Working a basic, partly greasy face of the RNase P protein with a nanobody

The target is the ribonuclease P protein component from Phycisphaerales, a protein that helps a catalytic RNA trim precursor tRNAs. The binder is a nanobody, which must reach the target mostly through its three loops, CDR1, CDR2 and CDR3.

Target sequence: MKRYRFTSAQRLHGKTDFSAVYKQGKRWYGGPLVVVAVPNDLTFNRLGLSVSRKVGNAVKRHRIKRLLRESFRLSQCEHPIGYDIIIIVRPHDLLAQVEYQTILLKSLSKLHAKWGQVNLDSVTESCPEG

Starting nanobody: QVQLVESGGGSVQAGGSLRLSCAASGRTFSDFNMAWFRQAPGKERENVAVILWDRSSTYYAESVKGRFTISRDNAKNTVYLQMNSLKPEDTAVYYCAADENGSEYYDLAEIYQYWGQGTQVTVSS

Predicted complex (target, then binder):
Amino acid sequence: MKRYRFTSAQRLHGKTDFSAVYKQGKRWYGGPLVVVAVPNDLTFNRLGLSVSRKVGNAVKRHRIKRLLRESFRLSQCEHPIGYDIIIIVRPHDLLAQVEYQTILLKSLSKLHAKWGQVNLDSVTESCPEG
Amino acid sequence: QVQLVESGGGSVQAGGSLRLSCAASGRTFSDFNMAWFRQAPGKERENVAVILWDRSSTYYAESVKGRFTISRDNAKNTVYLQMNSLKPEDTAVYYCAADENGSEYYDLAEIYQYWGQGTQVTVSS
């Protein structure tokens, strides 16, 4: 498990970034996750997480955030490229990392279709498989 | 769907008080984060106060802190804004808003899915 990175540049930072995605984004309800995505002008995706106290205590919320970041990192070569993405977590029983990853991939595929495929191709030089 | 109807607006002299009500209709009001926003002519809509689904977590804009109090009565499906020590600067249309997703950044209008039509508050000198 190597060559997959999740850097600070791949994170949405602060209210301004989140507001832009909420204002212009399209959403998909993927069970416990509501995924919001808007095209960006970058050659990579950025991720923001919204995990309110409604989901559980701090320990549970921290675990979910870790699992979601891992799911994003490990699946990034399968994502459509050029999206700012927010994952809003709804109350649910904790899932395995692979289950979150599956939901994320399906949600992004559906959102890409909703945007009419106006973004860059999924294949990039940064992924091992070209 | 969720429908929100504000009431209680009107005209009052500076230093006075008003209480706004927001009646919600729909299935699960108790699961929603509720907020009041206001919009003065020529300005963007701004957050005034937020009350979360847990009924006890609240947030206030700095300009109203100590003067305004948000509360909710889940049995009546109603949210309130008690406005004391009103100033001419508080003159605006006040909107009730609801967020069913539990999103963060509770002061952003963009996270709220449901809005009332607004009620006018006018504070004269």

Residues are numbered sequentially along each chain shown, not by an antibody scheme. The structures and the rankings below are all computed, not measured, so real binding could turn out differently.

The site poses a mixed chemical problem. Target residues K15, K23, R53 and K54 bring positive charge, while F18 and Y22 offer aromatic surface among them, and S50 and S52 add small polar groups. A binder has to answer charge, grease and polarity within a few loop positions. In the starting design, CDR1 and CDR2 face target R53 and K54, and the long CDR3 covers the rest. That design is the first current lead.

1. The substitution set D31Y (CDR1) and D54W (CDR2) is predicted to underperform the current lead by a wide margin, so the lead stays unchanged. In the lead, binder D31 makes a hydrogen bond to target K54 through its backbone, and binder D54 forms a salt bridge with target R53. With both edits in place, the model finds no pose it trusts, so the new contacts can't be read. A likely factor is charge: two acids facing a basic patch give way to neutral aromatics. The round doesn't separate the two edits.

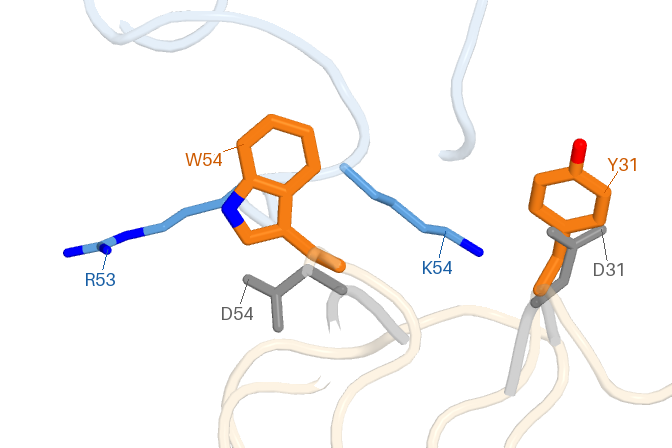
Binder edits D31Y and D54W beside target R53 and K54, with the old side chain in gray, the new one in orange and the target's residues in blue. Throughout, dashed lines are the polar contacts of just the one model drawn; a bond that most other predictions lack is treated as absent in the text.

2. Now, when it comes to D31I in CDR1 with G102L and Y105I in CDR3, predicted binding to the target gets much worse, and the lead is kept. Before the edits, D31 and G102 use their backbones to hydrogen-bond target K54 and S52, while Y105 lies against target G14, K15 and F18. Afterwards the predicted pose is too uncertain to interpret. Isoleucine and leucine can't offer the charge or polarity that this surface invites, which may contribute, though three edits at once leave the blame shared.

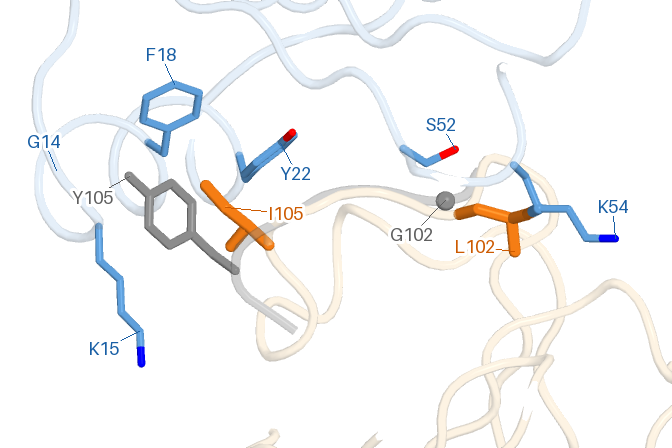
Binder edits G102L and Y105I near target G14, K15, F18, Y22, S52 and K54.

3. Per the model, the CDR3 edits Y105P, E110Y and Q113W together probably lower affinity for the target, and none is carried forward. P105 touches only K15, where Y105 also reached G14 and F18. Y110 covers target Y22 and K23 just as E110 did, and W113 finds R27 and Y29, where Q113 had no steady partner. Elsewhere, E104 gains a backbone hydrogen bond to Y22, and L108 gains contact with F18 and Y22. The smaller proline's lost contacts may matter, but the contacts as a whole don't settle why the set falls short.

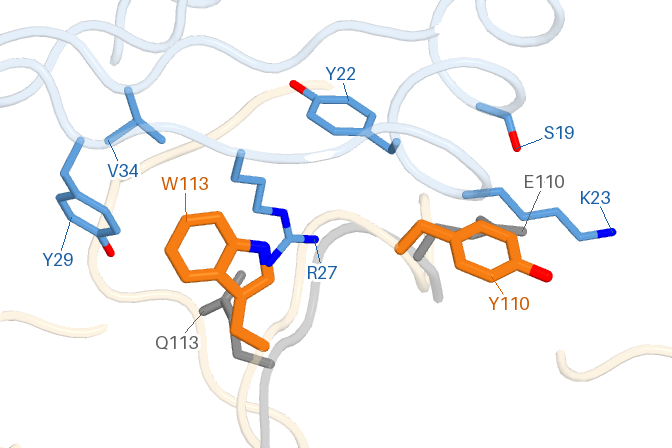
Binder edits E110Y and Q113W among target S19, Y22, K23, R27, Y29 and V34.

4. One would expect the W53E (CDR2) and I111M (CDR3) variant, compared with the current lead, to bind the target far more weakly, so the lead stands. W53 rests on target K54 and I111 on target Y22. The variant yields no dependable pose, so whether E53 ever pairs with K54 is unknown. Opposite charge alone would seem to favor glutamate here, so simple charge matching doesn't explain the result. One possibility is that the broad aromatic surface of W53 is worth more, but I111M changes at the same time.

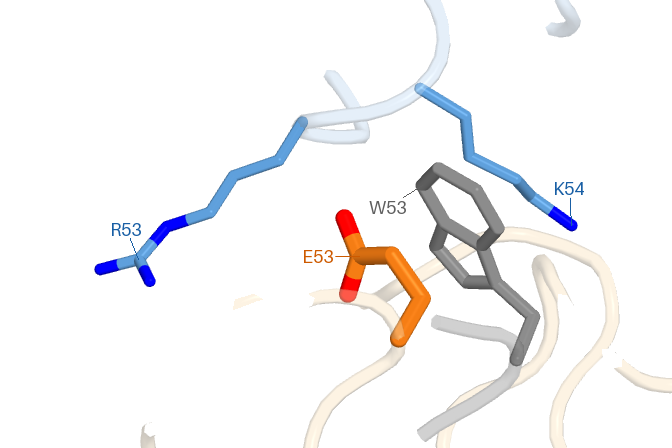
Binder edit W53E beside target R53 and K54.

5. D54H in CDR2 with Y105R and Y106H in CDR3 of the binder: likely a far poorer binder than the current lead, which remains in place. D54 pairs with target R53, Y105 covers G14, K15 and F18, and Y106 only grazes S52. The contacts of the replacements can't be judged, because the prediction is not confident. Charge offers a cautious reason: the set removes an acid near R53 and brings an arginine toward K15.

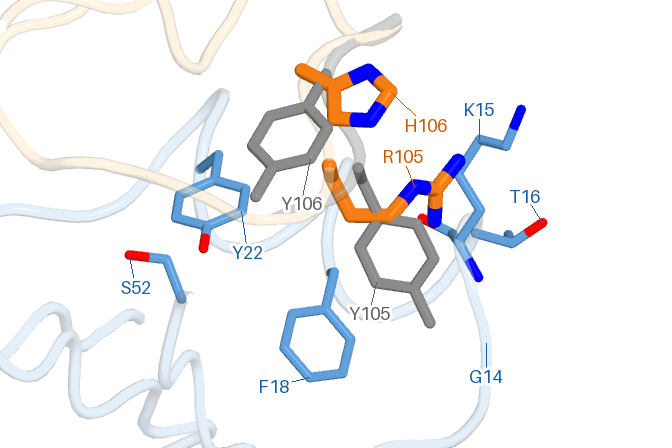
Binder edits Y105R and Y106H, laid onto the earlier design's pose, near target G14, K15, T16, F18, Y22 and S52.

6. The substitution set D31A (CDR1), Y105I and D107I (both CDR3) is predicted to fall far below the current lead, and nothing is carried forward. D107 forms a salt bridge with target K15, Y105 lies over the same lysine and its neighbors G14 and F18, and D31 holds K54 through its backbone. The model gives no reliable picture of the replacements. Isoleucine at 107 can't pair with a lysine, so lost charge is a reasonable suspect, though not an isolated one.

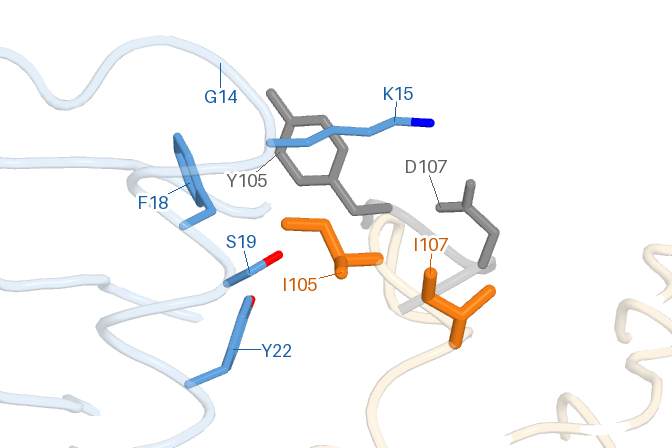
Binder edits Y105I and D107I near target G14, K15, F18, S19 and Y22.

7. Now, when it comes to S103T, Y106F and L108D, all in CDR3, predicted binding to the target gets much worse, and the lead holds. S103 and Y106 have only light contact in the lead, S103 with target Y22, S50 and I88, and Y106 with S52. L108 does more, lying against K15 and S19. No trustworthy pose emerges for the variant. An aspartate at 108 could in principle attract K15, but it also gives up leucine's greasy surface, and the round can't show which edit does the harm.

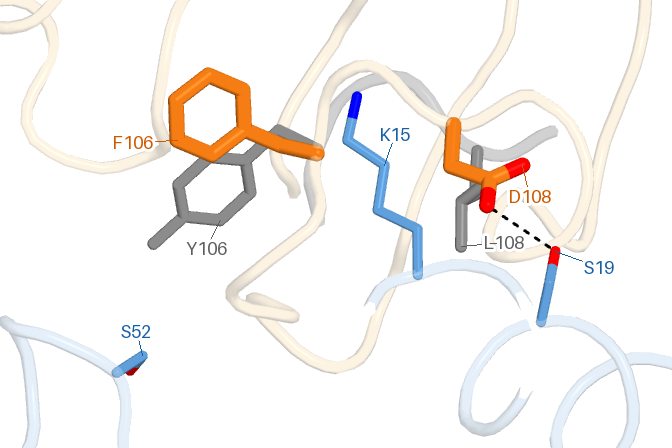
Binder edits Y106F and L108D near target K15, S19 and S52.

8. Per the model, L52P in CDR2 and L108Y in CDR3 probably lower affinity for the target substantially, so both are dropped. L52 makes only slight contact with target R53, while L108 covers K15 and S19. The variant's contacts are left unresolved. Tyrosine is bulkier than leucine and may not fit at 108, yet proline could equally disturb the CDR2 loop, and the contacts don't decide between them.

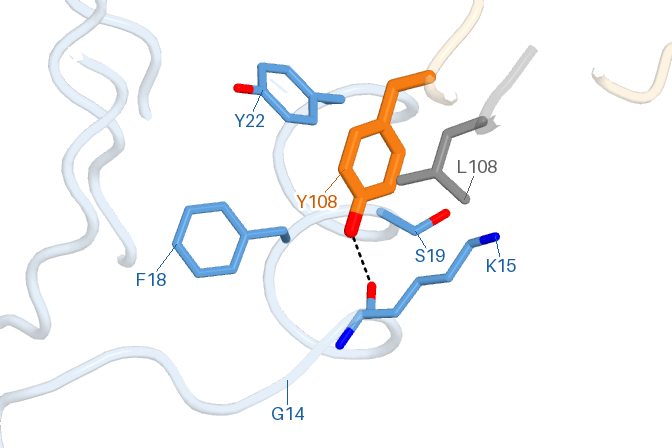
Binder edit L108Y near target G14, K15, F18, S19 and Y22.

9. One would expect the S103Y and Y105D variant (both CDR3), compared with the current lead, to bind the target more weakly, and the lead is retained. This time the pose is readable, and it shifts. Y103 lies against target S52 and I88, which S103 touched lightly or not at all, and D105 swaps Y105's contacts with G14, K15 and F18 for hydrogen bonds to Y22 and S50. D31 gains a salt bridge with K54, and the backbones of N101 and G102 bond to S52 and R53. In exchange, S57 loses its hydrogen bond to R53, and L108 loses S19. The new contacts look respectable, so they don't explain the predicted loss.

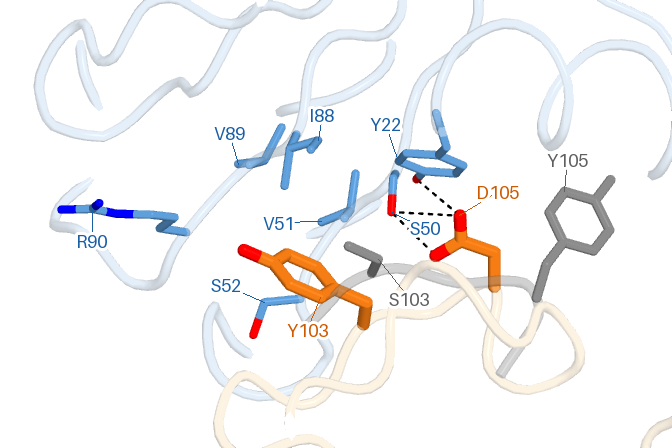
Binder edits S103Y and Y105D near target Y22, S50, V51, S52, I88, V89 and R90.

10. D31A in CDR1 with G102K and D107Q in CDR3 of the binder: likely a far poorer binder than the current lead, which is unchanged. D31 and G102 contact target K54 and S52 through their backbones, and D107 pairs with K15. No pose is predicted with confidence once they change. The set removes two acids and adds a lysine against an already basic surface, so unfavorable charge is a plausible reason, with no way to divide it among the edits.

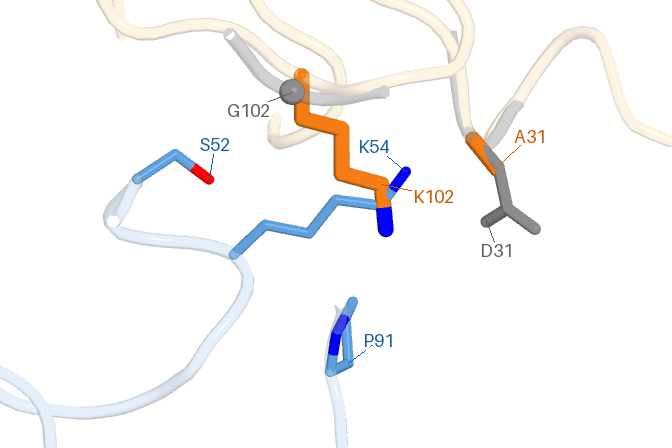
Binder edits D31A and G102K, laid onto the earlier design's pose, near target S52, K54 and P91.

11. The substitution set N101L and E110Y, both in CDR3, is predicted to outperform the current lead, so both edits are carried forward. N101 hydrogen-bonds to target Y29, and L101 instead lies against V34, I88 and R90. Y110 keeps the contact with Y22 and K23 that E110 had and adds a backbone hydrogen bond to R27. Leucine's greasy side chain probably suits V34 and I88 better than a polar one. E110Y also appeared in round 3, in a set that lost, so it doesn't guarantee a gain by itself.

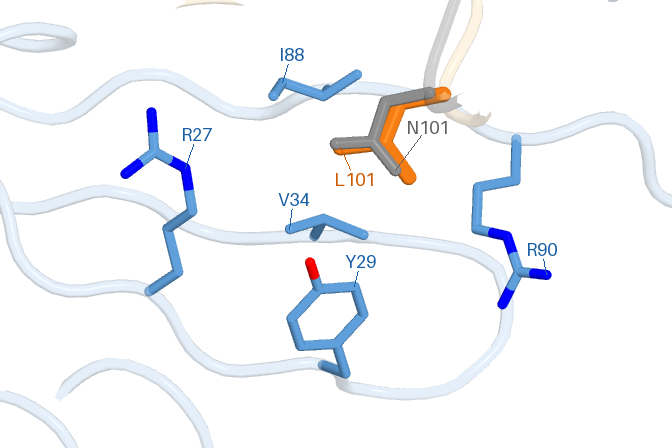
Binder edit N101L near target R27, Y29, V34, I88 and R90.

12. Now, when it comes to G102N, Y105Q and L108I in CDR3, predicted binding to the target gets better, and all three join the lead. G102 barely reached target S52 in that lead, whereas N102 makes a backbone hydrogen bond to it. Y105 lay on K15 and F18; Q105 contacts F18 and Y22 and hydrogen-bonds both to Y22 and to the backbone of L49. I108 keeps K15 and S19 and adds F18 and Y22. Nearby, D31 gains a salt bridge with K54, and E104 touches V51 and hydrogen-bonds to its backbone. Glutamine's mix of polarity and reach may suit this spot, but the three edits share the credit.

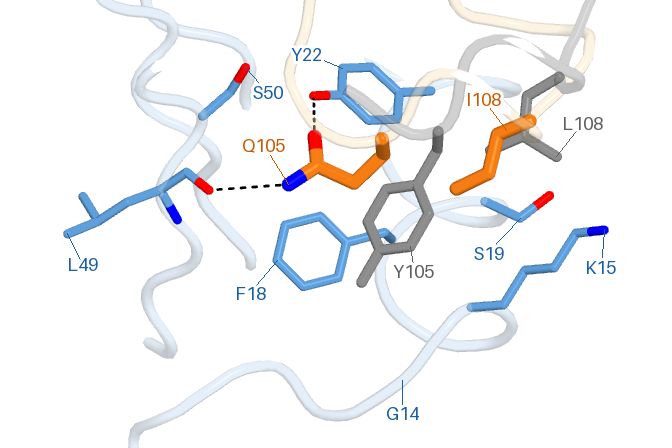
Binder edits Y105Q and L108I near target G14, K15, F18, S19, Y22, L49 and S50.

13. Per the model, Y110I and I111F, neighbors in CDR3, probably lower affinity for the target by a large amount, so the lead keeps Y110 and I111. Y110 covers target Y22 and K23, and I111 rests on Y22. The variant has no pose firm enough to compare. Moving the aromatic ring from 110 to 111 may misplace bulk around Y22, but that is only an inference from the two edits together.

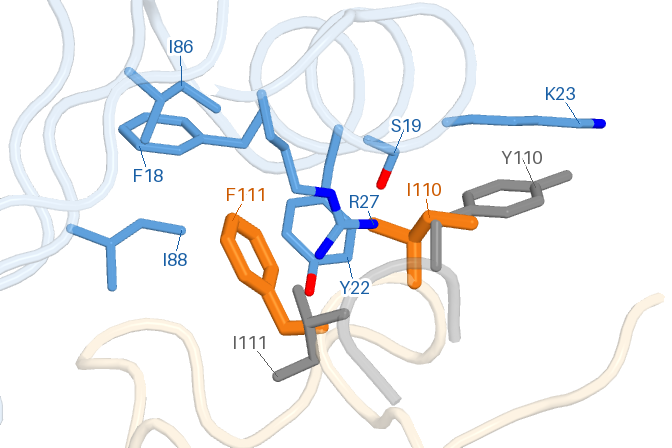
Binder edits Y110I and I111F near target F18, S19, Y22, K23, R27, I86 and I88.

14. One would expect the D31R (CDR1), E104D and I111L (both CDR3) variant, compared with the current lead, to bind the target far more weakly, and the lead stays put. Here the contacts are visible. R31 keeps the backbone hydrogen bond to target K54 but loses D31's salt bridge with it. D104 keeps its contacts with S50 and V51 and adds a hydrogen bond to S50, yet loses E104's salt bridge with K65. L111 still rests on Y22, and Q105 gains a hydrogen bond to S50. Two lost charge pairs are the likeliest reason, one of them replaced by like charges.

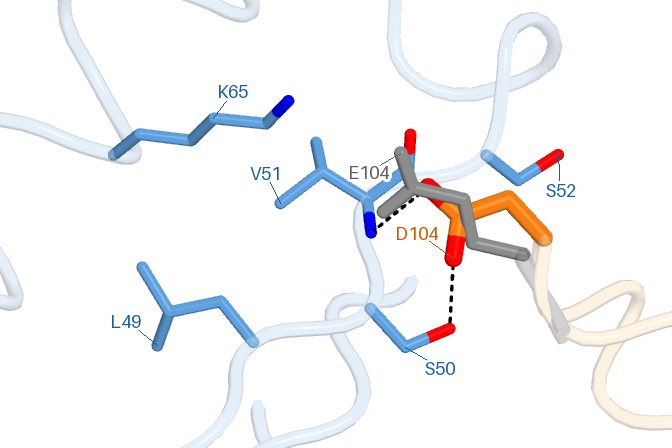
Binder edit E104D near target L49, S50, V51, S52 and K65.

15. D54Y in CDR2 with E104I in CDR3 of the binder: likely a far poorer binder than the current lead, so neither edit is kept. D54 forms a salt bridge with target R53. E104 pairs with K65, bonds to S50 through its own backbone and to the backbone of V51 through its side chain. What replaces these contacts is unclear, since the predicted pose is not reliable. Both edits trade an acid for a neutral residue near a basic one, which probably hurts.

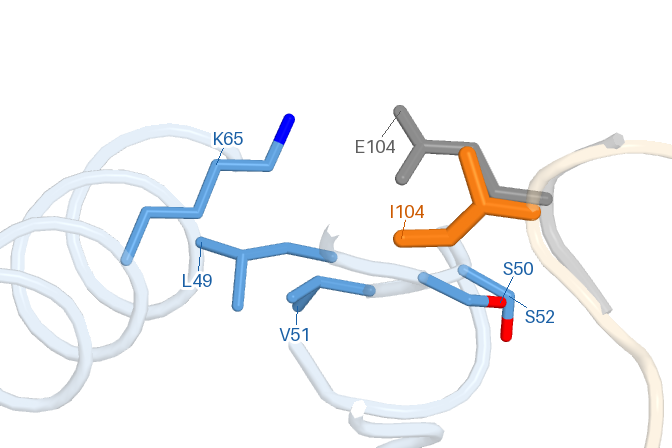
Binder edit E104I, laid onto the earlier design's pose, near target L49, S50, V51, S52 and K65.

16. The substitution set E104Y and Q105L, both in CDR3, is predicted to trail the current lead by a wide margin, and the lead is kept. Y104 leaves target S50, V51 and K65 and rests on F18 instead. L105 also keeps F18 but loses Y22 and the hydrogen bonds to Y22 and L49. I108 gives up F18 and Y22 as well. Neither new side chain can replace E104's charge, and leucine can't make Q105's hydrogen bonds, which is probably why the set falls so far.

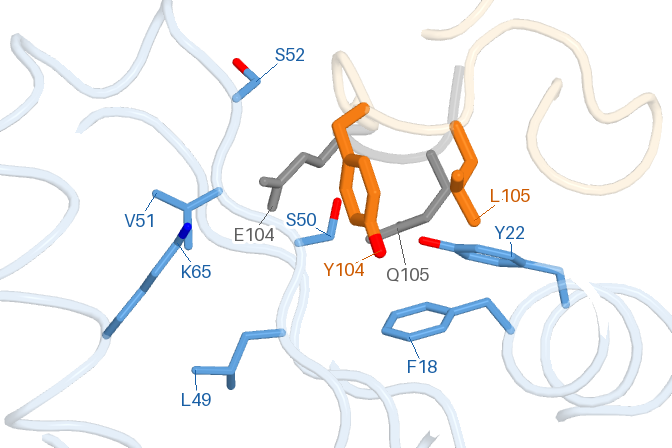
Binder edits E104Y and Q105L near target F18, Y22, L49, S50, V51, S52 and K65.

17. Now, when it comes to S57R in CDR2 and S103N in CDR3, predicted binding to the target gets better, and both edits enter the lead. S57 hydrogen-bonded to target R53; R57 lies against that arginine despite the like charge, and D54 loses its salt bridge with R53. S103 had only light contact, while N103 hydrogen-bonds to Y22 and S50 and touches Y22 and I88. Q105 also gains a hydrogen bond to S50. The larger polar side chain at 103 is a plausible source of the gain, though S57R is never tested apart from it.

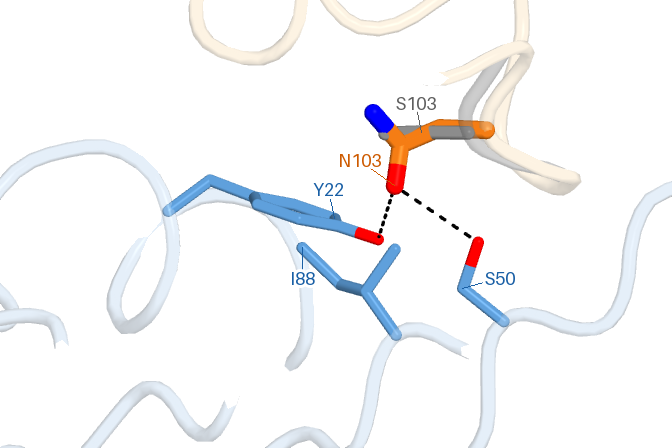
Binder edit S103N near target Y22, S50 and I88.

The lead after round 17 is the best design overall, and it is predicted to bind far better than the start. It carries S57R, N101L, G102N, S103N, Y105Q, L108I and E110Y.

Final nanobody: QVQLVESGGGSVQAGGSLRLSCAASGRTFSDFNMAWFRQAPGKERENVAVILWDRSRTYYAESVKGRFTISRDNAKNTVYLQMNSLKPEDTAVYYCAADELNNEQYDIAYIYQYWGQGTQVTVSS

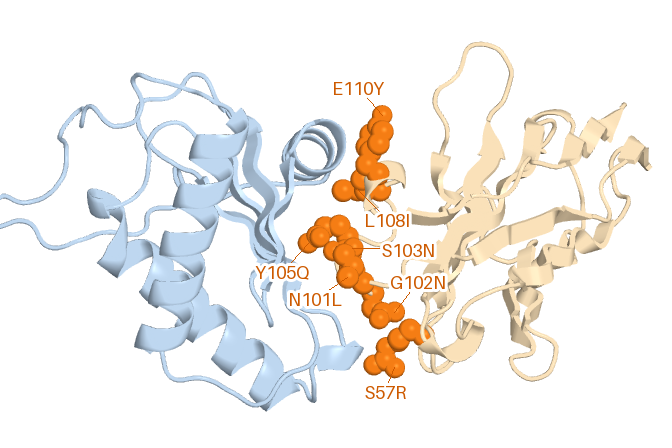
The whole final complex, with the target in pale blue, the binder in pale orange and the side chains that differ from the start as orange spheres.

What this target wants from a binder, as far as the predictions favor anything, is acids facing its basic residues and a CDR3 that is by turns polar and greasy. Most edits were tested in company, so these lessons describe tendencies.

Keep acids at binder positions 31, 104 and 107, where the final model pairs them with target K54, K65 and K15. Every set that replaces one of them is predicted to do much worse, and even the shorter aspartate at 104 sits in a losing set. Position 54 is less clear: every set that changes D54 loses, yet the final design keeps D54 without its salt bridge to R53.

Near target Y22 and S50, the predictions favor polar side chains that can hydrogen-bond: asparagine at 103 and glutamine at 105. Proline, isoleucine, arginine, aspartate and leucine at 105 all appear in losing sets, as do threonine and tyrosine at 103. At 102, asparagine appears in a winning set, and leucine and lysine in losing ones.

Greasy contact seems to belong at 101, where leucine meets I88, and at 108, where isoleucine reaches K15, F18, S19 and Y22; aspartate and tyrosine at 108 fare badly in their sets. Tyrosine at 110 suits Y22 and K23 in the final design, although its record is mixed. Isoleucine at 111 and tryptophan at 53 are best left alone, since no set that changes them is favored.

Avoid adding positive charge by default. Arginine at 57 is tolerated beside R53, but the sets that put arginine at 31 or 105, or lysine at 102, all do much worse. Avoid, too, judging a variant by its new contacts alone: round 9 gains several and is still predicted to lose.